# A helical minibinder against a bacterial four-helix bundle protein

Target sequence: MLKSFRELEVWQKAHVVVLDIYRITDSFPERERFGITAQLRRAGASVPANIAEGFARRTTREFLQSLAVANGSLEETRYFLLLSRDLRYLRAPDYEKVERQCDSVAQMLAALSRSLANRSRAVSETRVAGRGSRVATAANKETKGR

Starting binder, 89 residues: SDEELEELAKMSLKQLAQLLQKLEKREEEGEEDDDLERYIMQTFAIFVQRLMKKHPDLSAEELADIAAAFIDGGSGSSEGLAYYESFVS

The two are predicted to dock like this:
Amino acid sequence: MLKSFRELEVWQKAHVVVLDIYRITDSFPERERFGITAQLRRAGASVPANIAEGFARRTTREFLQSLAVANGSLEETRYFLLLSRDLRYLRAPDYEKVERQCDSVAQMLAALSRSLANRSRAVSETRVAGRGSRVATAANKETKGR
Amino acid sequence: SDEELEELAKMSLKQLAQLLQKLEKREEEGEEDDDLERYIMQTFAIFVQRLMKKHPDLSAEELADIAAAFIDGGSGSSEGLAYYESFVS
Repeated sequence: MLKSFRELEVWQKAHVVVLDIYRITDSFPERERFGITAQLRRAGASVPANIAEGFARRTTREFLQSLAVANGSLEETRYFLLLSRDLRYLRAPDYEKVERQCDSVAQMLAALSRSLANRSRAVSETRVAGRGSRVATAANKETKGR
Repeated sequence: SDEELEELAKMSLKQLAQLLQKLEKREEEGEEDDDLERYIMQTFAIFVQRLMKKHPDLSAEELADIAAAFIDGGSGSSEGLAYYESFVS
């Protein structure tokens, strides 16, 4: 049973986007089978695939690299969704639903990536300075009013 | 291991913060272990995911700031959790 990356909600939501992309592109014109249908499915599937790969890596740097690729693939997916709507292959309600799902994944990727980068920087600064922490000082205050 | 990741998925935010504090202390004390670095990274990723799930209305930057409060100076601690609670309550 695959358990590691499946525990990440951002992966779970990205996987649902892929499932929805396959559903909505099933009705695209046959002439697009190797065109926009293939491109949209490839770009969409790349999102959870890169999240899973990055989560299995050894280091935060490697995970961040994979998350950056996932984010790029997500923006590509969002472009092809927009194109599909403008070509009238995708109805407005279906576009809006999947676009909201993509936006949610984008926000989760951004939060995860920024948090990982901030932790990586803080750890590096701590090793150089021994124990530096301007945020830990604020976190140590349980004073009334702050 | 897969069992460790299953245990992480069951932990509360407070339990994850406490675990991160212990792991980061081991790392600060010079334990150089690729498995330790991966475990810390995975634990932190799950912690951030749990924050996002609990607070879906916060921006990515706000969530990152809260998460940073836990890890600055290696003190993902009860103090970090208190800061988190004061920030988002």

## The site

The site on this four-helix bundle protein has three parts: an N-terminal stretch including S4, E7 and E9; a segment from F55 to F63 containing the R57–T59 loop; and a C-terminal helix presenting M108, A111, L112, S115, L116 and R119. The binder's helix 3 reaches all three, with helices 1, 2 and 4 on the flanks. Every structure and outcome here comes from a structural model, so the effects are plausible predictions that no experiment has verified.

Each trial makes one or more swaps in the current lead, initially the starting binder. Swapped residues always belong to the binder, and the partners they touch belong to the target.

## The flanks of the interface

Trial 1 is D34W/A64L/G80I. D34 forms a salt bridge with target R58, A64 rests against R114, and G80 has no lasting partner. Relative to the current lead, the swaps make a poorer predicted binder. W34 still touches R58 but cannot pair with its charge, and L64 meets N118 instead of R114. The binder shifts, and its V48, M52 and A60 lose target L112, M108 and A111. Added bulk may unseat this nonpolar patch, though no single swap can be blamed.

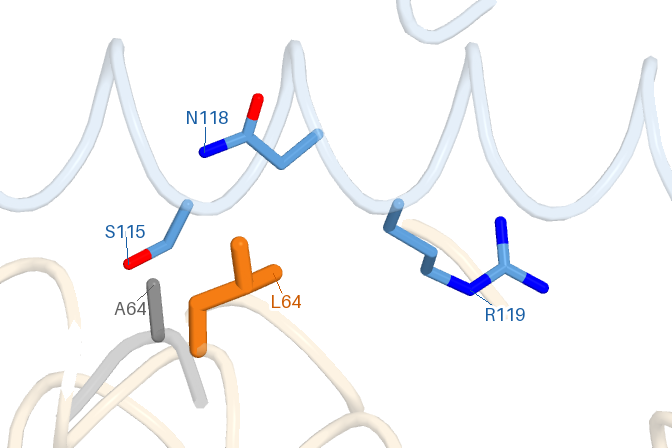
A64L near target S115, N118 and R119, with the old binder laid onto the new pose; in close-ups the old side chain is gray, the new one orange and target residues blue. Dashes in these pictures mark polar contacts in a single prediction; a bond that most other predictions lack is treated as absent in the text.

Trial 2 is A9F, in helix 1, where the alanine touches target E7. The swap is expected to leave binding about as it is, and is not kept. F9 finds no consistent partner and the binder moves. Gains, including a salt bridge from binder E37 to target R119, seem to offset losses, including the one from binder E24 to the same arginine.

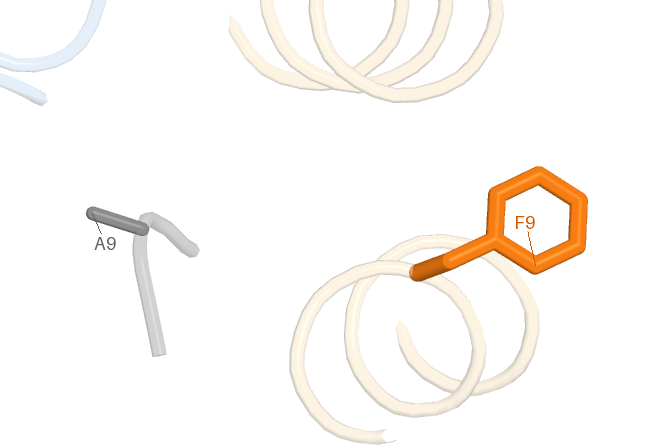
A9F, with the old binder laid onto the new pose and no target residue near enough to draw.

Trial 3 is E37R/I40F/A68N. E37 lies against target T59, I40 grazes R119, and A68 has no regular contact. This binder is predicted to underperform the current lead. F40 and N68 both engage R119, the latter by a hydrogen bond, while R37 only brushes R58. An arginine beside that positive loop could be costly, but the swaps are not separated.

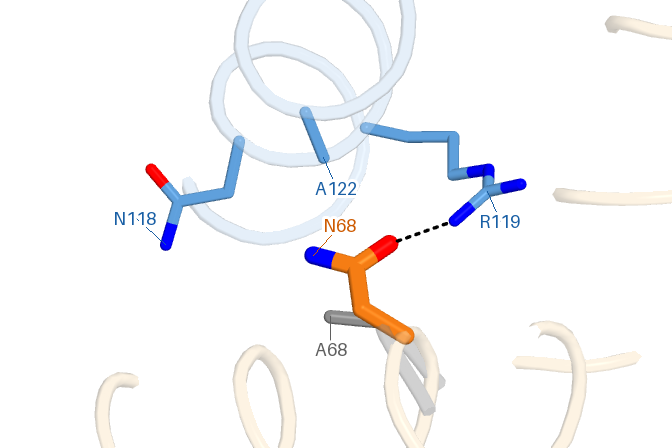
A68N beside target N118, R119 and A122.

## The backbone around target E9

Trial 4 is Q49H, in helix 3. Q49 leans on target E9 and hydrogen-bonds to its backbone. The swap makes a poorer binder in the prediction. H49 bonds to the backbone of both E7 and E9 and also touches L8, so the contacts alone do not explain the loss. The rigid ring may fit awkwardly.

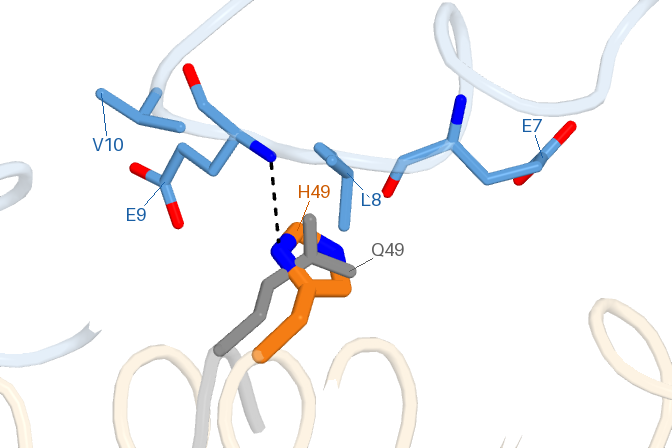
Q49H among target E7, L8, E9 and V10.

Trial 5, Q49D, replaces the same glutamine at the backbone of target E9. It is expected to improve binding and becomes the current lead. D49 touches L8 and E9 and hydrogen-bonds to the backbone of E9 and V10, while binder A45 gains contact with target F55. E9 and V10 begin a helix, where backbone NH groups lack their usual partners. A short carboxylate probably caps them better than glutamine or histidine can, even beside an acidic residue.

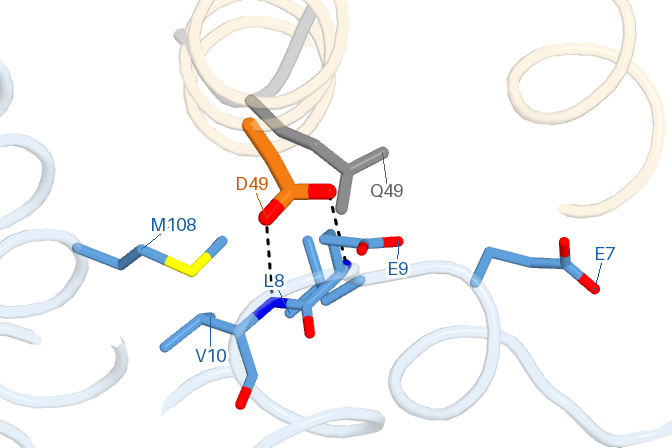
Q49D with target E7, L8, E9, V10 and M108.

## Target F55 and the C-terminal helix

Trial 6 is L5V/E28A/F44Q. L5 touches target S4, E28 has no stable partner, and F44 lies across S115, L116 and R119. The resulting binder is predicted to match the current lead, which stays. V5 adds contact with E7 and F55, and Q44 hydrogen-bonds to S115 while still touching L116 and R119. These gains may balance the missing ring and a lost salt bridge between binder E27 and target R127.

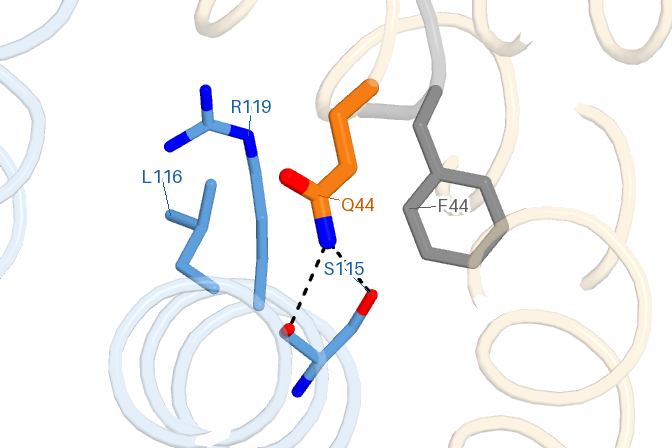
F44Q against target S115, L116 and R119.

Trial 7 is Q42Y. Q42, in helix 3, sits against target F55 and hydrogen-bonds to its backbone. The swap yields a poorer predicted binder. Y42 keeps both interactions, but binder A45 loses F55 and binder D34 loses R58. The larger ring probably holds its neighbors away from the target.

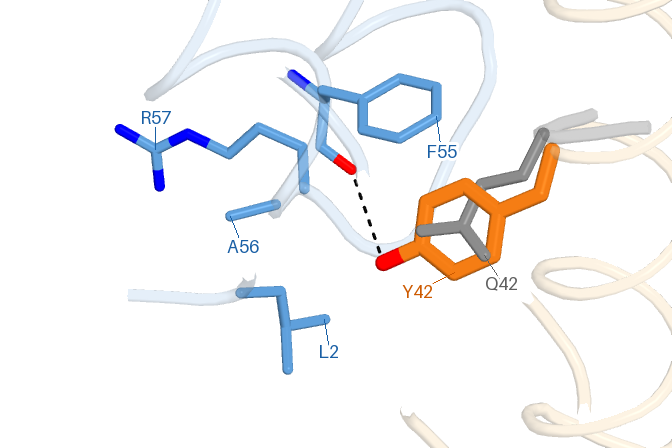
Q42Y near target L2, F55, A56 and R57.

Trial 8 is A60W, at the start of helix 4, where the alanine meets target A110 and A111. Binding is expected to weaken. W60 keeps these partners and reaches R114, but binder L63 parts from A111. Alanines let helices approach closely, and tryptophan may wedge them apart.

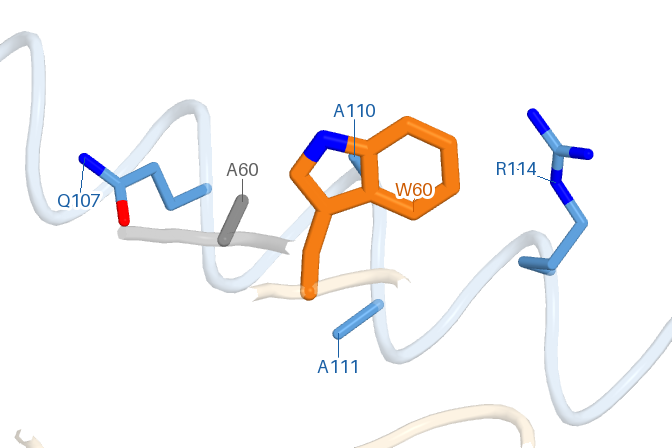
A60W facing target Q107, A110, A111 and R114.

Trial 9 is F44D, which removes the ring covering target S115, L116 and R119. This binder falls short of the current lead in the prediction. D44 forms a salt bridge with R119, as does binder D72, but contact with S115 is gone. The charge pairs apparently do not repay the lost coverage and the cost of putting a carboxylate against L116.

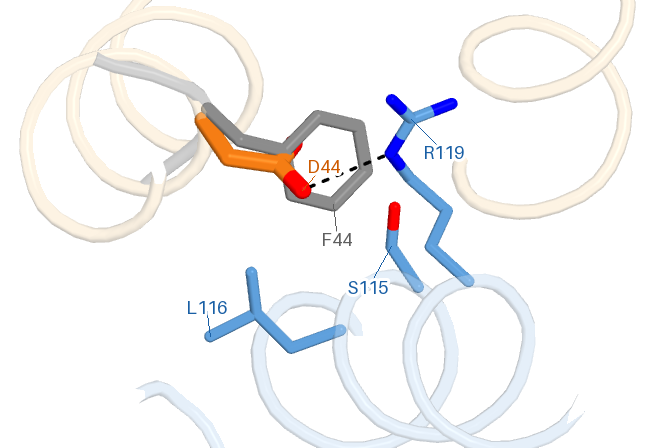
F44D with target S115, L116 and R119.

Trial 10 is A9S/E37R/V48A. A9 touches target E7, E37 touches T59, and V48 nestles against L112 and S115. Together the swaps make a poorer predicted binder. S9 keeps E7, R37 has no dependable partner, and A48 hardly reaches L112 or S115. A gap in the nonpolar center is a plausible cause, although E37R, shared with trial 3, may contribute.

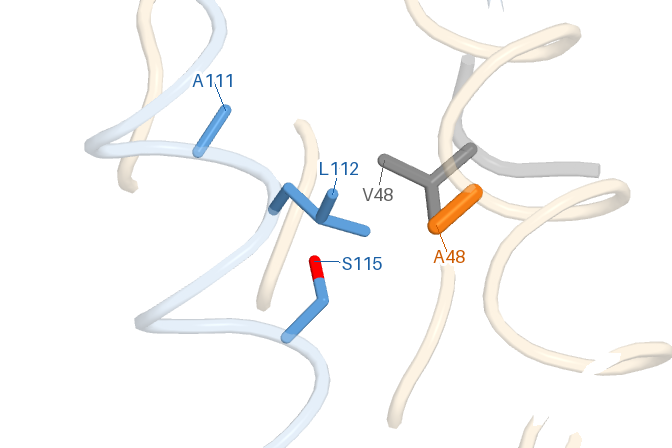
V48A opposite target A111, L112 and S115.

Trial 11 is A45E. A45 lies midway along helix 3, against target F55. The swap is expected to weaken binding greatly. The model cannot place this binder with confidence, so no new contacts can be read. In the current lead the alanine faces hydrophobic surroundings, which probably offer a glutamate neither room nor a compensating charge.

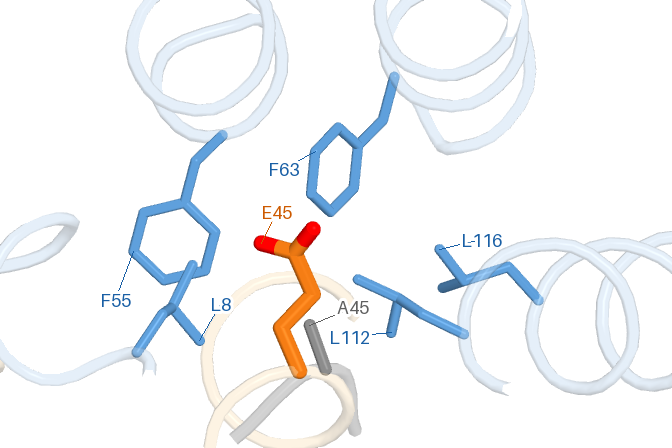
A45E, with the variant laid onto the earlier design's pose, near target L8, F55, F63, L112 and L116.

Trial 12 is L5I/D34E/M41F. L5 touches target S4, D34 touches R58, and M41 lies against T60 and F63. The variant is predicted to perform about as well as the current lead and is set aside. I5 adds F55, E34 forms a salt bridge with R58, and F41 extends to F55, R57 and T59. There seems to be room for a ring here, though the wider contact brings no evident net benefit.

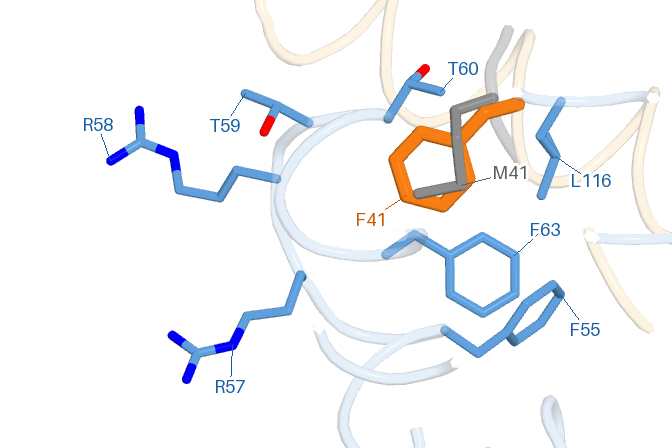
M41F among target F55, R57, R58, T59, T60, F63 and L116.

## Polar contacts and the rim

Trial 13 is A9Q/E24D/I71D. A9 touches target E7, E24 forms a salt bridge with R119, and I71 rests against that arginine. The swaps give an equivalent predicted binder and are not retained. Q9 keeps E7, and both D24 and D71 pair with R119. Exposed salt bridges compete with water, which may be why another adds little.

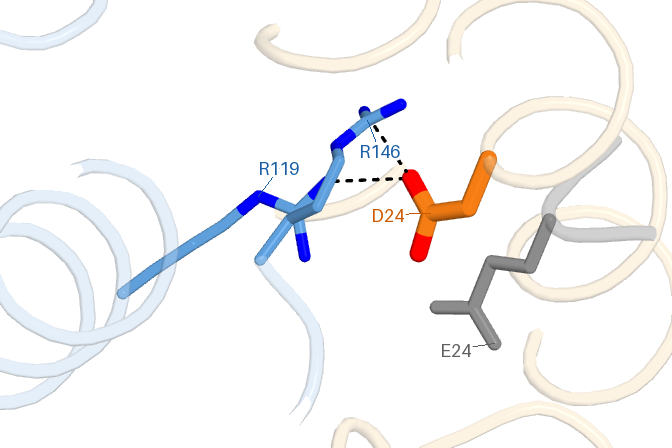
E24D with target R119 and R146.

Trial 14 is Q42E, at the glutamine that hydrogen-bonds to the backbone of target F55. Binding is expected to weaken. E42 still touches F55, but the bond disappears, probably because a carboxylate cannot donate hydrogen to a backbone carbonyl. Together with Q42Y, this suggests that the position needs both a donor and a slim shape.

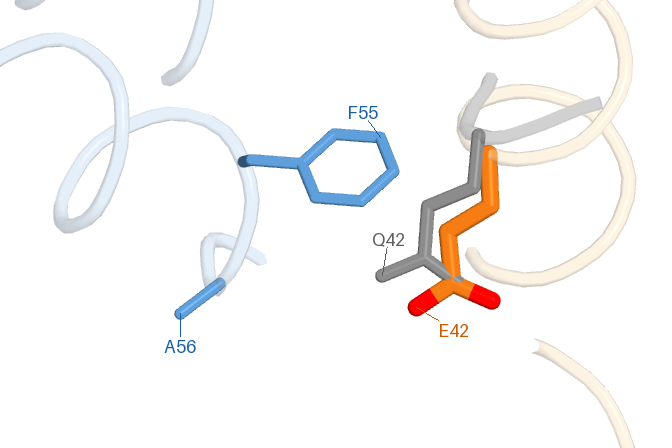
Q42E beside target F55 and A56.

Trial 15 is K53N, near the end of helix 3, where the lysine lies against target E9. This binder is predicted to match the current lead, which is unchanged. N53 keeps the contact, suggesting that the lysine's charge contributes little.

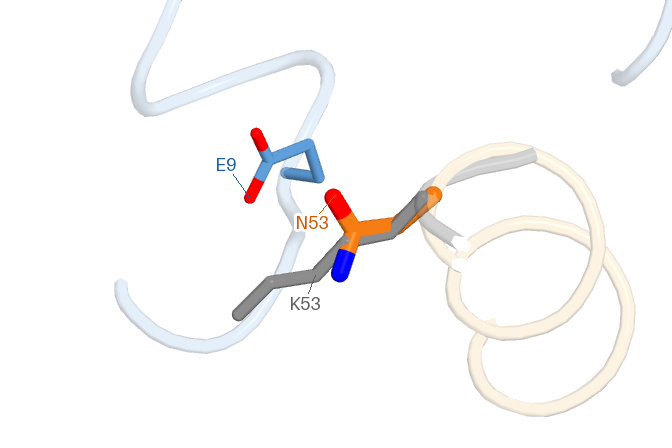
K53N next to target E9.

Trial 16 is L5E, replacing the helix 1 leucine that touches target S4. The prediction is again an equivalent binder, and the swap is dropped. E5 only skims M1, and binder A9 loses target E7. In this design, those peripheral contacts appear to carry little weight.

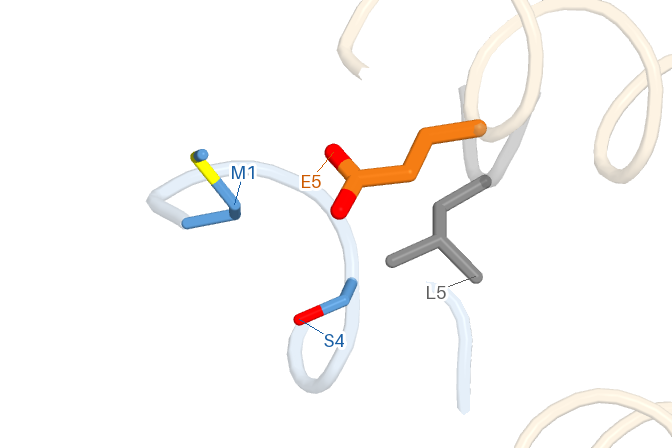
L5E near target M1 and S4.

Trial 17 is R38Q/A60P/A68S. R38 hydrogen-bonds to the backbone of target R57 and lies along R58, A60 meets A110 and A111, and A68 grazes N118. The swaps are expected to improve binding, and all three enter the current lead. Q38 bonds to the backbone of both A56 and R57, P60 adds Q107, and S68 hydrogen-bonds to N118. Glutamine may relieve repulsion from the loop's arginines, while proline suits a helix's first turn and is far more compact than tryptophan. Their individual shares are unknown.

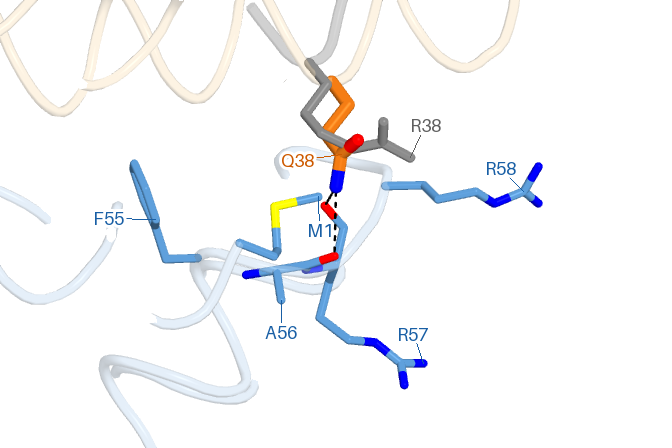
R38Q with target M1, F55, A56, R57 and R58.

Trial 18 is A9F/E27L/E28A. A9 touches target E7, E27 forms a salt bridge with R127, and E28 brushes N140. This binder is predicted to outperform the current lead and replaces it. F9 now lies against S4, E7 and L8, L27 lightly touches R119, V123 and R127, and A28 has no persistent partner. Binder A45 also gains target F63. The seated ring may help, but A9F alone made no clear difference in trial 2, so any benefit probably depends on accompanying or intervening swaps.

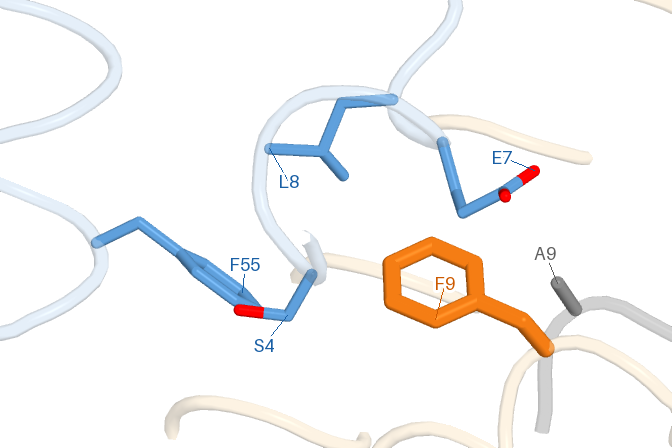
A9F against target S4, E7, L8 and F55.

Trial 19 is F44Q/E61D/I71V. F44 covers target S115, L116 and R119, E61 touches R114, and I71 now has no steady partner. The swaps make a poorer predicted binder. Q44 hydrogen-bonds to S115 and R119, D61 pairs with R114, and V71 touches R119, but binder A45 loses target F63. Polar gains may fail to offset looser central packing. F44Q also appears in the neutral trial 6, so it cannot be singled out.

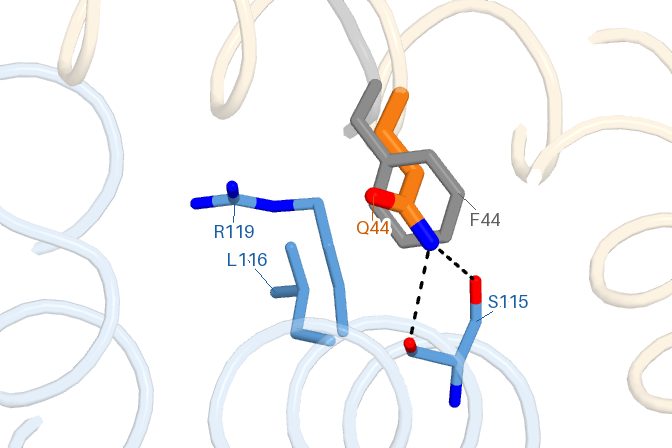
F44Q beside target S115, L116 and R119.

## The whole interface

The best design is the lead from trial 18, carrying A9F/E27L/E28A/R38Q/Q49D/A60P/A68S. Its interface is modelled with confidence, and it is predicted to bind far better than the starting binder.

Final sequence: SDEELEELFKMSLKQLAQLLQKLEKRLAEGEEDDDLEQYIMQTFAIFVDRLMKKHPDLSPEELADIASAFIDGGSGSSEGLAYYESFVS

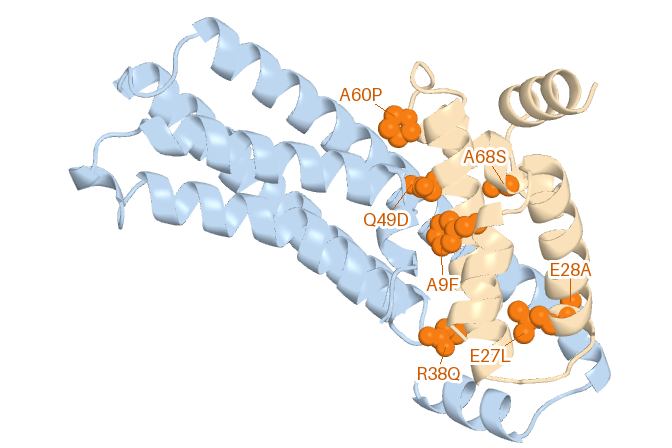
The final complex, with the target pale blue, the binder pale orange and side chains that differ from the start as orange spheres.

The predictions favor a close-fitting, nonpolar center on binder helix 3. Position 45 needs a small side chain such as alanine against target F55 and F63. Binder F44 covers target S115, L116 and R119, where aspartate serves less well. Binder M41, V48 and M52 extend this surface over target F63, L112 and M108, although their individual worth is not isolated.

Around that center, the predictions favor polar groups matched to the target's backbone: aspartate at binder position 49 for E9 and V10, and glutamine at 42 for F55. Binder Q38 at the target's arginine loop, a compact P60 against target A110 and A111, and F9 against the N-terminal stretch also fit, with support only from combined swaps. Binder positions 5 and 53 appear tolerant.

The clearest thing to avoid is glutamate at binder position 45, followed by histidine at 49, tyrosine or glutamate at 42, aspartate at 44 and tryptophan at 60. Arginine at 37 and alanine at 48 are suspect but never tested alone. Extra contacts, including salt bridges to target R119, do not by themselves bring better predicted binding.